# Substitutions in a minibinder against a multi-ubiquitin domain-containing protein

The target was a multi-ubiquitin domain-containing protein from Phenylobacterium.

Target sequence: MEIEIMSQPDDVPHHPKPKTYEYFVDNVRYTTDQPALTGAQIKAKVPDWPAGYGLLLDPPGEHGEERLIADDEVVRFDEGHGHLHFTRVPPASYGG

Starting binder: GPEEEMSDEEYSKMKQKMMKNPNYMLIKQQRYLELLAEKALAAGLPGLAAKYAAAALKAKKKQ

The predicted pose of the binder on its target:
Amino acid sequence: MEIEIMSQPDDVPHHPKPKTYEYFVDNVRYTTDQPALTGAQIKAKVPDWPAGYGLLLDPPGEHGEERLIADDEVVRFDEGHGHLHFTRVPPASYGG
Amino acid sequence: GPEEEMSDEEYSKMKQKMMKNPNYMLIKQQRYLELLAEKALAAGLPGLAAKYAAAALKAKKKQ
């Protein structure tokens, strides 16, 4: 049986390059090698994440709406926009 | 027109200014509760959604 060994010099990348993504939580910079993280993963990377706080994705500037990021919601960093900025949202403090 | 993104430093100053608004926290909590109400409806829990929506309205009225 024939086995053909084909050597094709191509211009395509030979292996993926390491890539890092940056994001901000309350103006503190974080990095990750993953193109996406869940809300729970984002919270877990923040030291001393306060219990019960939610995670909001801020709009990229003065326009747009905030988005609540659920713990199981996937946030992508690889969509070609500027860096994402998040805010920690305290749970409602209704007194007691 | 051409899109210009705020530098992280400019963004931080804008955010600090917004946080000085006495209603800042109430606005954020209102949005949080509104989104929770939407999720509750999608999950088929209209009673819970109504509770979240009522809490969101209360946060809005305090503004």
């Amino acid at each position: 049986m024939e086995i053909e060994i084909m050597s094709q010099p191509d211009d395509v990348p030979h292996h993926p390059k390491p890539k890092t993504y940056e994001y901000f939580v309350d103006n503190v910079r974080y990095t990750t090698d993953q193109p996406a993280l869940t809300g729970a993963q984002i919270k877990a990377k923040v030291p001393d994440w306060p219990a019960g706080y939610g995670l909001l994705l801020d709009p990229p500037g003065e326009h747009g709406e905030e988005r609540l990021i659920a713990d199981d919601e996937v946030v992508r960093f690889d969509e070609g926009h500027g860096h994402l900025h998040f805010t920690r949202v305290p749970p409602a403090s209704y007194g007691g | 027109g051409p899109e210009e993104e705020m530098s992280d430093e400019e963004y931080s100053k804008m955010k600090q200014k917004m946080m000085k608004n006495p209603n800042y926290m109430l606005i954020k909590q209102q949005r949080y509760l509104e989104l929770l109400a939407e999720k509750a409806l999608a999950a088929g829990l209209p009673g819970l959604a109504a509770k979240y929506a009522a809490a969101a309205l209360k946060a809005k009225k305090k503004q």

Every structure and binding outcome described here was predicted by computation, and none was measured.

## Round 1: Y24→M + Q29→R

The Y24→M + Q29→R variant looked like a worse binder than the starting design in the predictions. In the binder's second helix, Y24 had grazed target T87, and Q29 had hydrogen-bonded to the backbone of target P91. The variant could not be placed reliably, and neither substitution could be blamed alone.

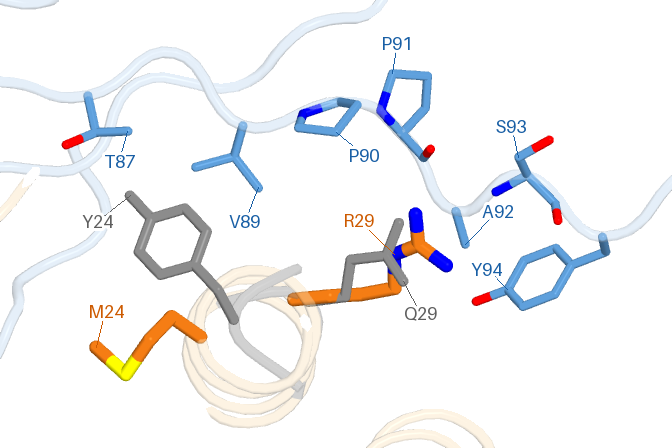
Y24→M + Q29→R overlaid on the earlier pose near target T87 and P91, with old side chains gray, new ones orange and target residues blue. The close-ups each come from a single predicted structure, whose polar contacts are dashed; only those that persist from model to model count as bonds in the text.

## Round 2: L35→V

Carrying L35→V, the binder was predicted to attach less firmly. L35 had rested against target L68, and the variant found no dependable pose. Valine is shorter and less suited to helices, so it may have weakened this hydrophobic contact.

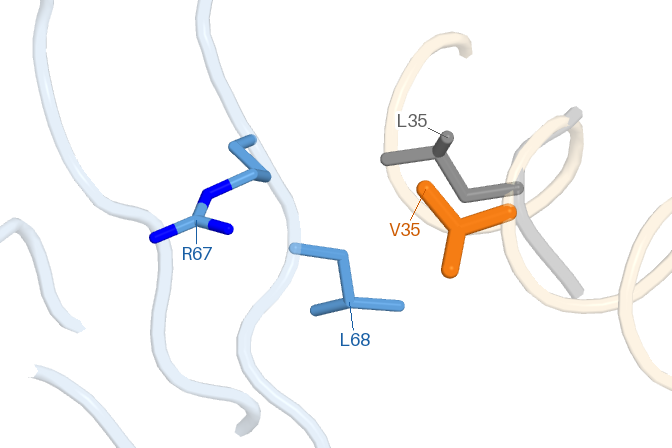
L35→V overlaid on the earlier pose, beside target R67 and L68.

## Round 3: M25→L + Y32→R + L33→M

The computed result of M25→L + Y32→R + L33→M was weaker binding. Binder M25 had lain against target P90 and binder Y32 against target L68, while binder L33 had no regular partner. A charge beside the target's leucine was a plausible cost, but the variant's placement was uncertain and no substitution was isolated.

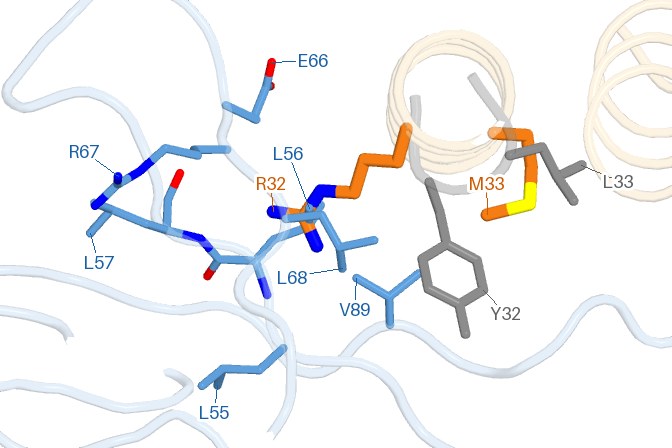
Y32→R + L33→M overlaid on the earlier pose, near target L56, L68 and V89.

## Round 4: Q29→F

As for Q29→F, the modelled binder held the target more loosely. Phenylalanine could not reproduce the glutamine's hydrogen bond to the backbone of target P91, and its ring may have been too bulky beside that loop. No trustworthy pose emerged to confirm this.

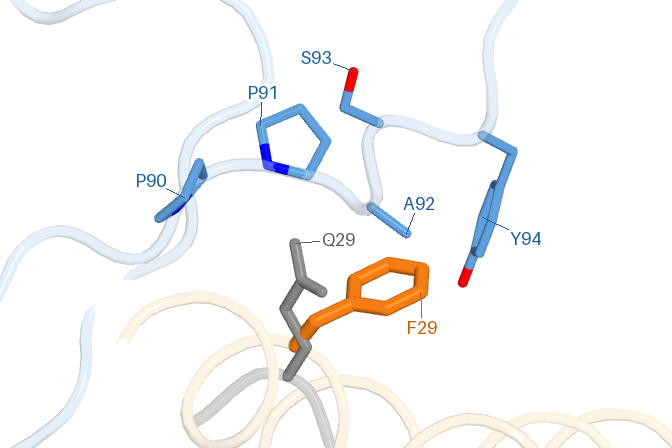
Q29→F overlaid on the earlier pose, along target P90 to Y94.

## Round 5: M6→Y + S12→D

With M6→Y + S12→D installed, the design was predicted to be an inferior binder. Its loop residue M6 had leaned on target G61, and S12, in its first helix, had brushed target N27. The new contacts were unresolved, leaving the cause open.

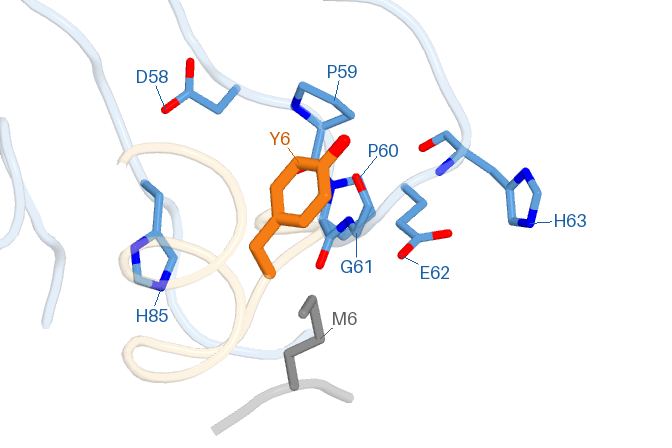
M6→Y overlaid on the earlier pose, near target P60, G61 and E62.

## Round 6: D8→G + S12→T + K28→R

When D8→G + S12→T + K28→R was made, predicted binding worsened. Binder D8 had contacted target F24 and hydrogen-bonded to target H85, while binder K28 had formed a salt bridge with target E66 and touched target V89. Glycine removed a contacting side chain and may have loosened the first helix, though the uncertain model could not separate the three effects.

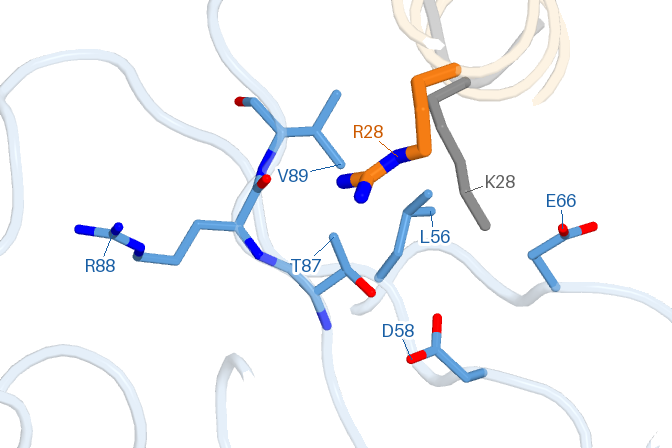
K28→R overlaid on the earlier pose, near target D58, E66 and V89.

## Round 7: L36→F

The L36→F variant appeared in modelling to bind worse than the best design so far. Like its neighbour L35, binder L36 had sat against target L68. The variant had no convincing pose, perhaps because a rigid ring fitted this patch less well than leucine.

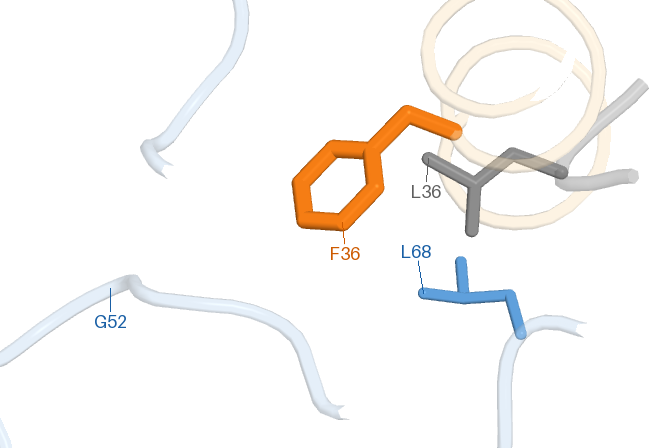
L36→F beside target G52 and L68.

## Round 8: K39→L

Bearing K39→L, the binder was expected to attach less firmly. K39 had made only glancing contact with target E73. The variant's position was unclear, but losing a positive charge near that carboxylate may have removed a useful attraction.

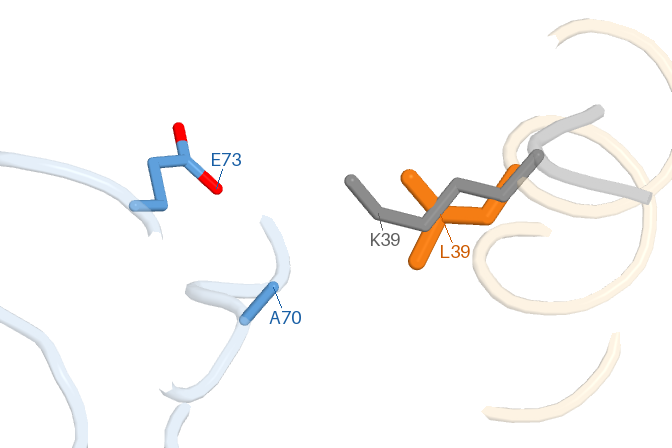
K39→L overlaid on the earlier pose, near target A70 and E73.

## Round 9: K28→H

Taking on K28→H led to a predicted decline in binding. Histidine, shorter than lysine and mostly neutral, probably could not sustain the salt bridge to target E66, and no reliable pose was found. The starting sequence remained the best design so far.

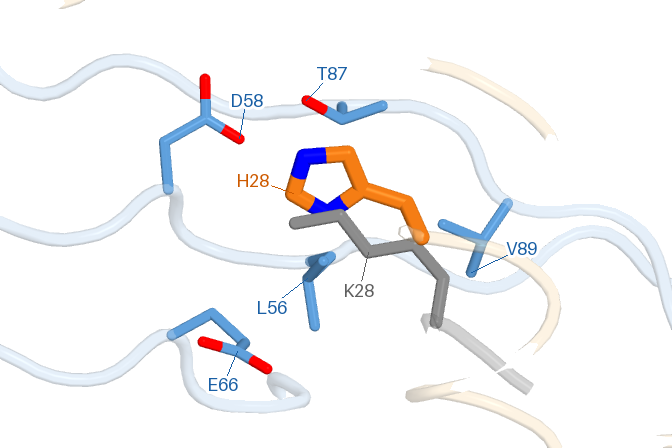
K28→H among target D58, E66 and V89.

## Round 10: E5→Q

In the case of E5→Q, the binder was predicted to bind far more tightly, and it became the best design so far. Binder loop residue E5 had contacted target H81 and hydrogen-bonded to the backbone of target G82, whereas Q5 only skimmed target P60 and G82 in this model. Binder M14 gained contact with target G61, and binder D8 lost its hydrogen bond to target H85.

These contacts did not explain so large a gain. Removing a negative charge may have eased repulsion from an acidic target.

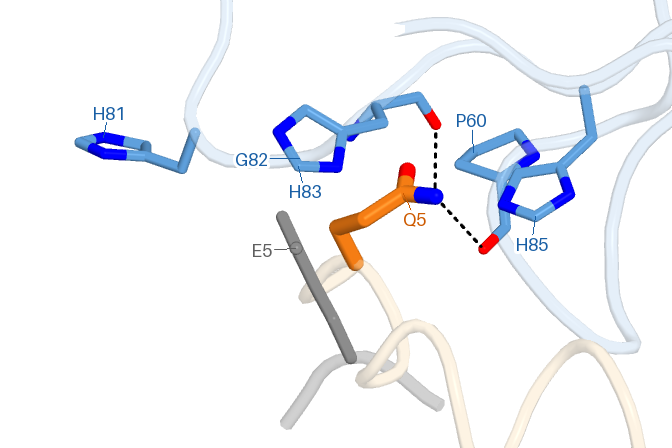
E5→Q near target P60, H81 and G82.

## Round 11: Y11→F

With Y11→F in place, the design was computed to be a poorer binder. The ring, in the first helix, still lay against target P60 and H85 and also met target D58, but the hydrogen bond to the backbone of target P59 was gone. Gains elsewhere, including a salt bridge from binder K15 to target D26, did not compensate, which suggested that the tyrosine hydroxyl mattered.

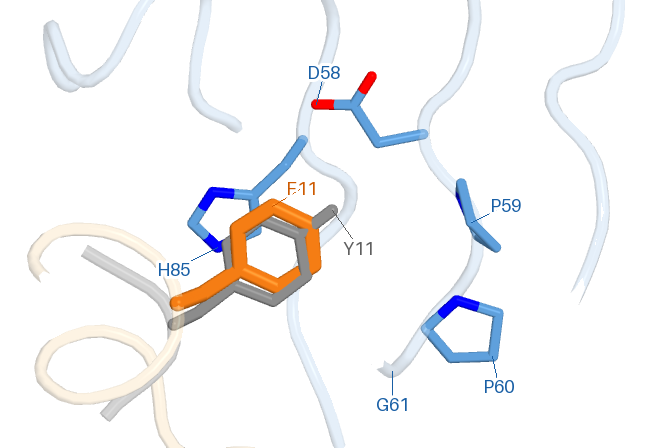
Y11→F beside target D58, P59, P60 and H85.

## Round 12: L26→Y + K39→R

Once L26→Y + K39→R was made, the binder was predicted to bind better, and both substitutions were kept. Binder K39 had only brushed target L68 and A70. R39 lay against L68, hydrogen-bonded to its backbone and formed a salt bridge with target E73, a combination suited to arginine's long chain and multiple donors.

Binder Q29 also gained a hydrogen bond to the backbone of target P90, and binder L33 met target Y94. Binder position 26 had no lasting contact before or after, so arginine was the likelier contributor, although it was not tested alone.

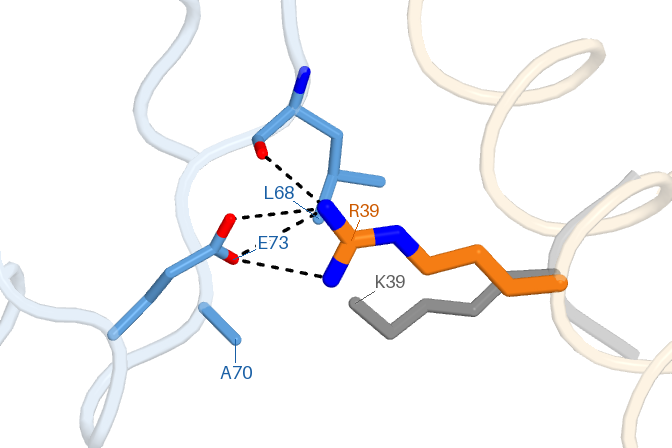
K39→R with target L68, A70 and E73.

## Round 13: Q5→G + L35→W

The Q5→G + L35→W variant looked, by prediction, like a far worse binder than the best design so far. Binder Q5 had rested on target H81, with which G5 formed a hydrogen bond between backbones. Binder L35 had covered target E66, R67 and L68, whereas W35 covered L68, I69 and A70.

The whole binder shifted: its E3 gained a salt bridge to target R67, while its D8 left target F24 and H83. The bulky indole, the more flexible loop or both may have displaced it.

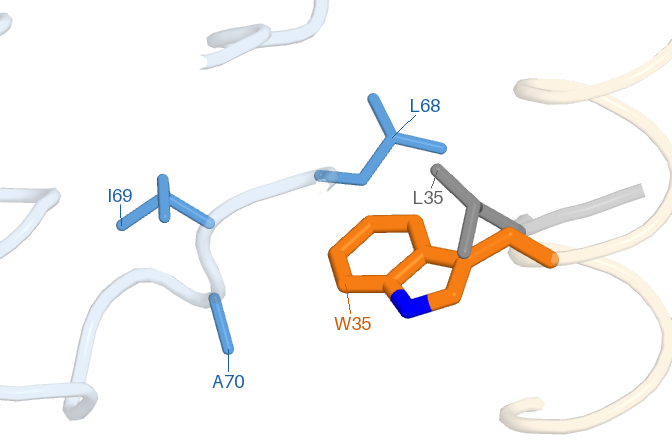
L35→W near target L68, I69 and A70, with the old binder overlaid on the new pose.

## Round 14: M19→F + Y52→W

Carrying M19→F + Y52→W, the binder was expected to attach far less firmly. Its M19 had lightly touched target D26 and N27, and its Y52, in the third helix, had lain against target Y94. Either larger side chain might have crowded the interface, but no credible pose showed how.

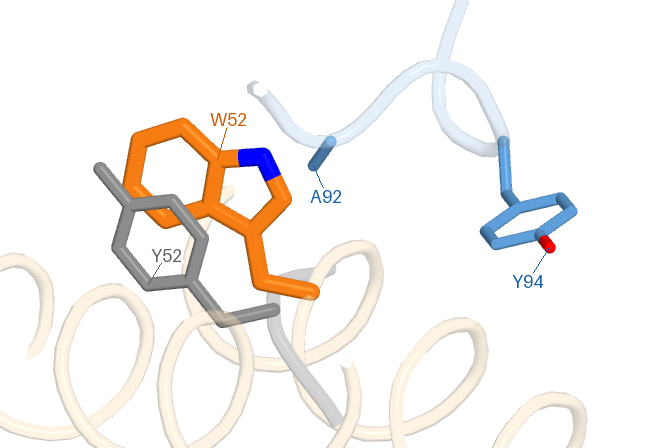
Y52→W beside target A92 and Y94.

## Round 15: Q16→D

Adopting Q16→D brought a predicted improvement in binding, and the substitution was carried forward. In the first helix, Q16 had scarcely reached target N27, whereas D16 hydrogen-bonded to it, plausibly because a carboxylate is a good acceptor for an amide. Binder D8 gained a hydrogen bond to target H85 and binder K15 a salt bridge to target D26, while binder K28 lost one to target D58.

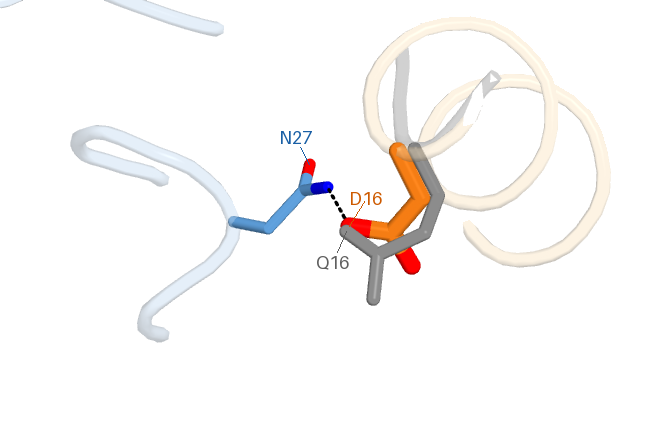
Q16→D beside target N27.

## Round 16: Q5→N + Q29→V + L33→N

As for Q5→N + Q29→V + L33→N, modelled binding was tighter, and all three were retained. Binder Q5, here contacting target P60, H81 and G82, gave way to an asparagine with no steady partner. Binder Q29 had touched target V89 and hydrogen-bonded to the backbone of target P90 and P91, while V29 simply rested on P90. Binder L33 had contacted target A92 and Y94, but N33 only grazed A92.

Target Y94 exchanged binder K51 and Y52 for binder M25 and Y26, the latter also reaching target G95, and binder Y24 left target T87. This repacking of the target's tail may have outweighed the lost hydrogen bonds, though no single substitution could be credited.

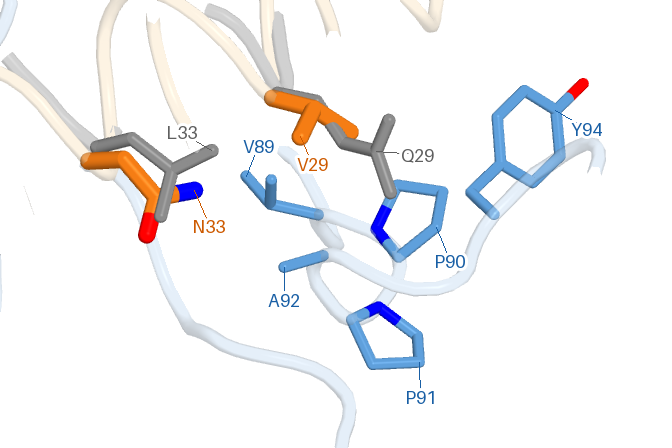
Q29→V + L33→N near target P90, P91, A92 and Y94.

## Round 17: E4→A

With E4→A installed, the design was predicted to be a roughly equivalent binder, and the change was not kept. Binder E4 had only skirted target P60 and A4 made no persistent contact, consistent with a peripheral loop position.

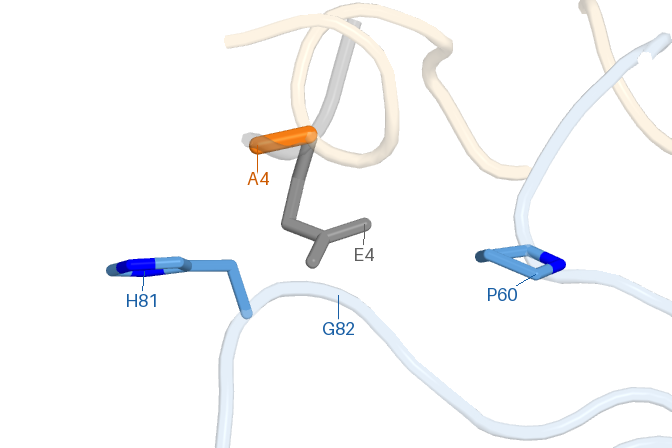
E4→A near target P60, H81 and G82.

## The resulting design and the target's preferences

The best design overall came from round 16 and was predicted to bind far better than the start. It carried E5→N (by way of glutamine) + Q16→D + L26→Y + Q29→V + L33→N + K39→R.

Final binder: GPEENMSDEEYSKMKDKMMKNPNYMYIKVQRYNELLAERALAAGLPGLAAKYAAAALKAKKKQ

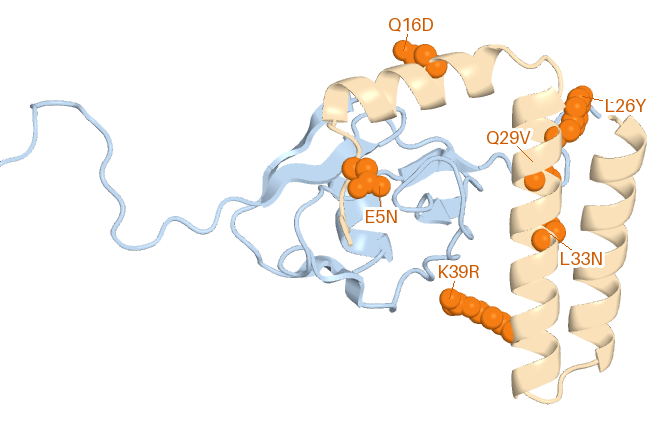
The final complex, with the target pale blue, the binder pale orange and side chains that differ from the start as orange spheres.

In and before the binder's first helix, the predictions favored a neutral amide at position 5, a tyrosine at 11 to bond with the backbone of target P59, and an aspartate at 16 facing target N27. Binder D8 hydrogen-bonded to target H83 and H85, binder K15 paired with target D26 and D58, and binder M6 and M14 lay against target G61.

In the second helix, they favored hydrophobic packing flanked by positive charges. Binder Y32, L35 and L36 surrounded target L68, binder K28 and R31 paired with target E66, and binder R39 reached target E73. Binder M25, Y26 and a compact V29 supported the target's tail at P90, Y94 and G95.

The predictions disfavored removing the hydroxyl at binder position 11, giving up the charge at 28 or 39, shortening L35, and placing phenylalanine at 29 or 36. Larger aromatic residues at 6, 19, 35 and 52 also appeared in poorer designs, but only alongside other substitutions, so the case against each was less certain.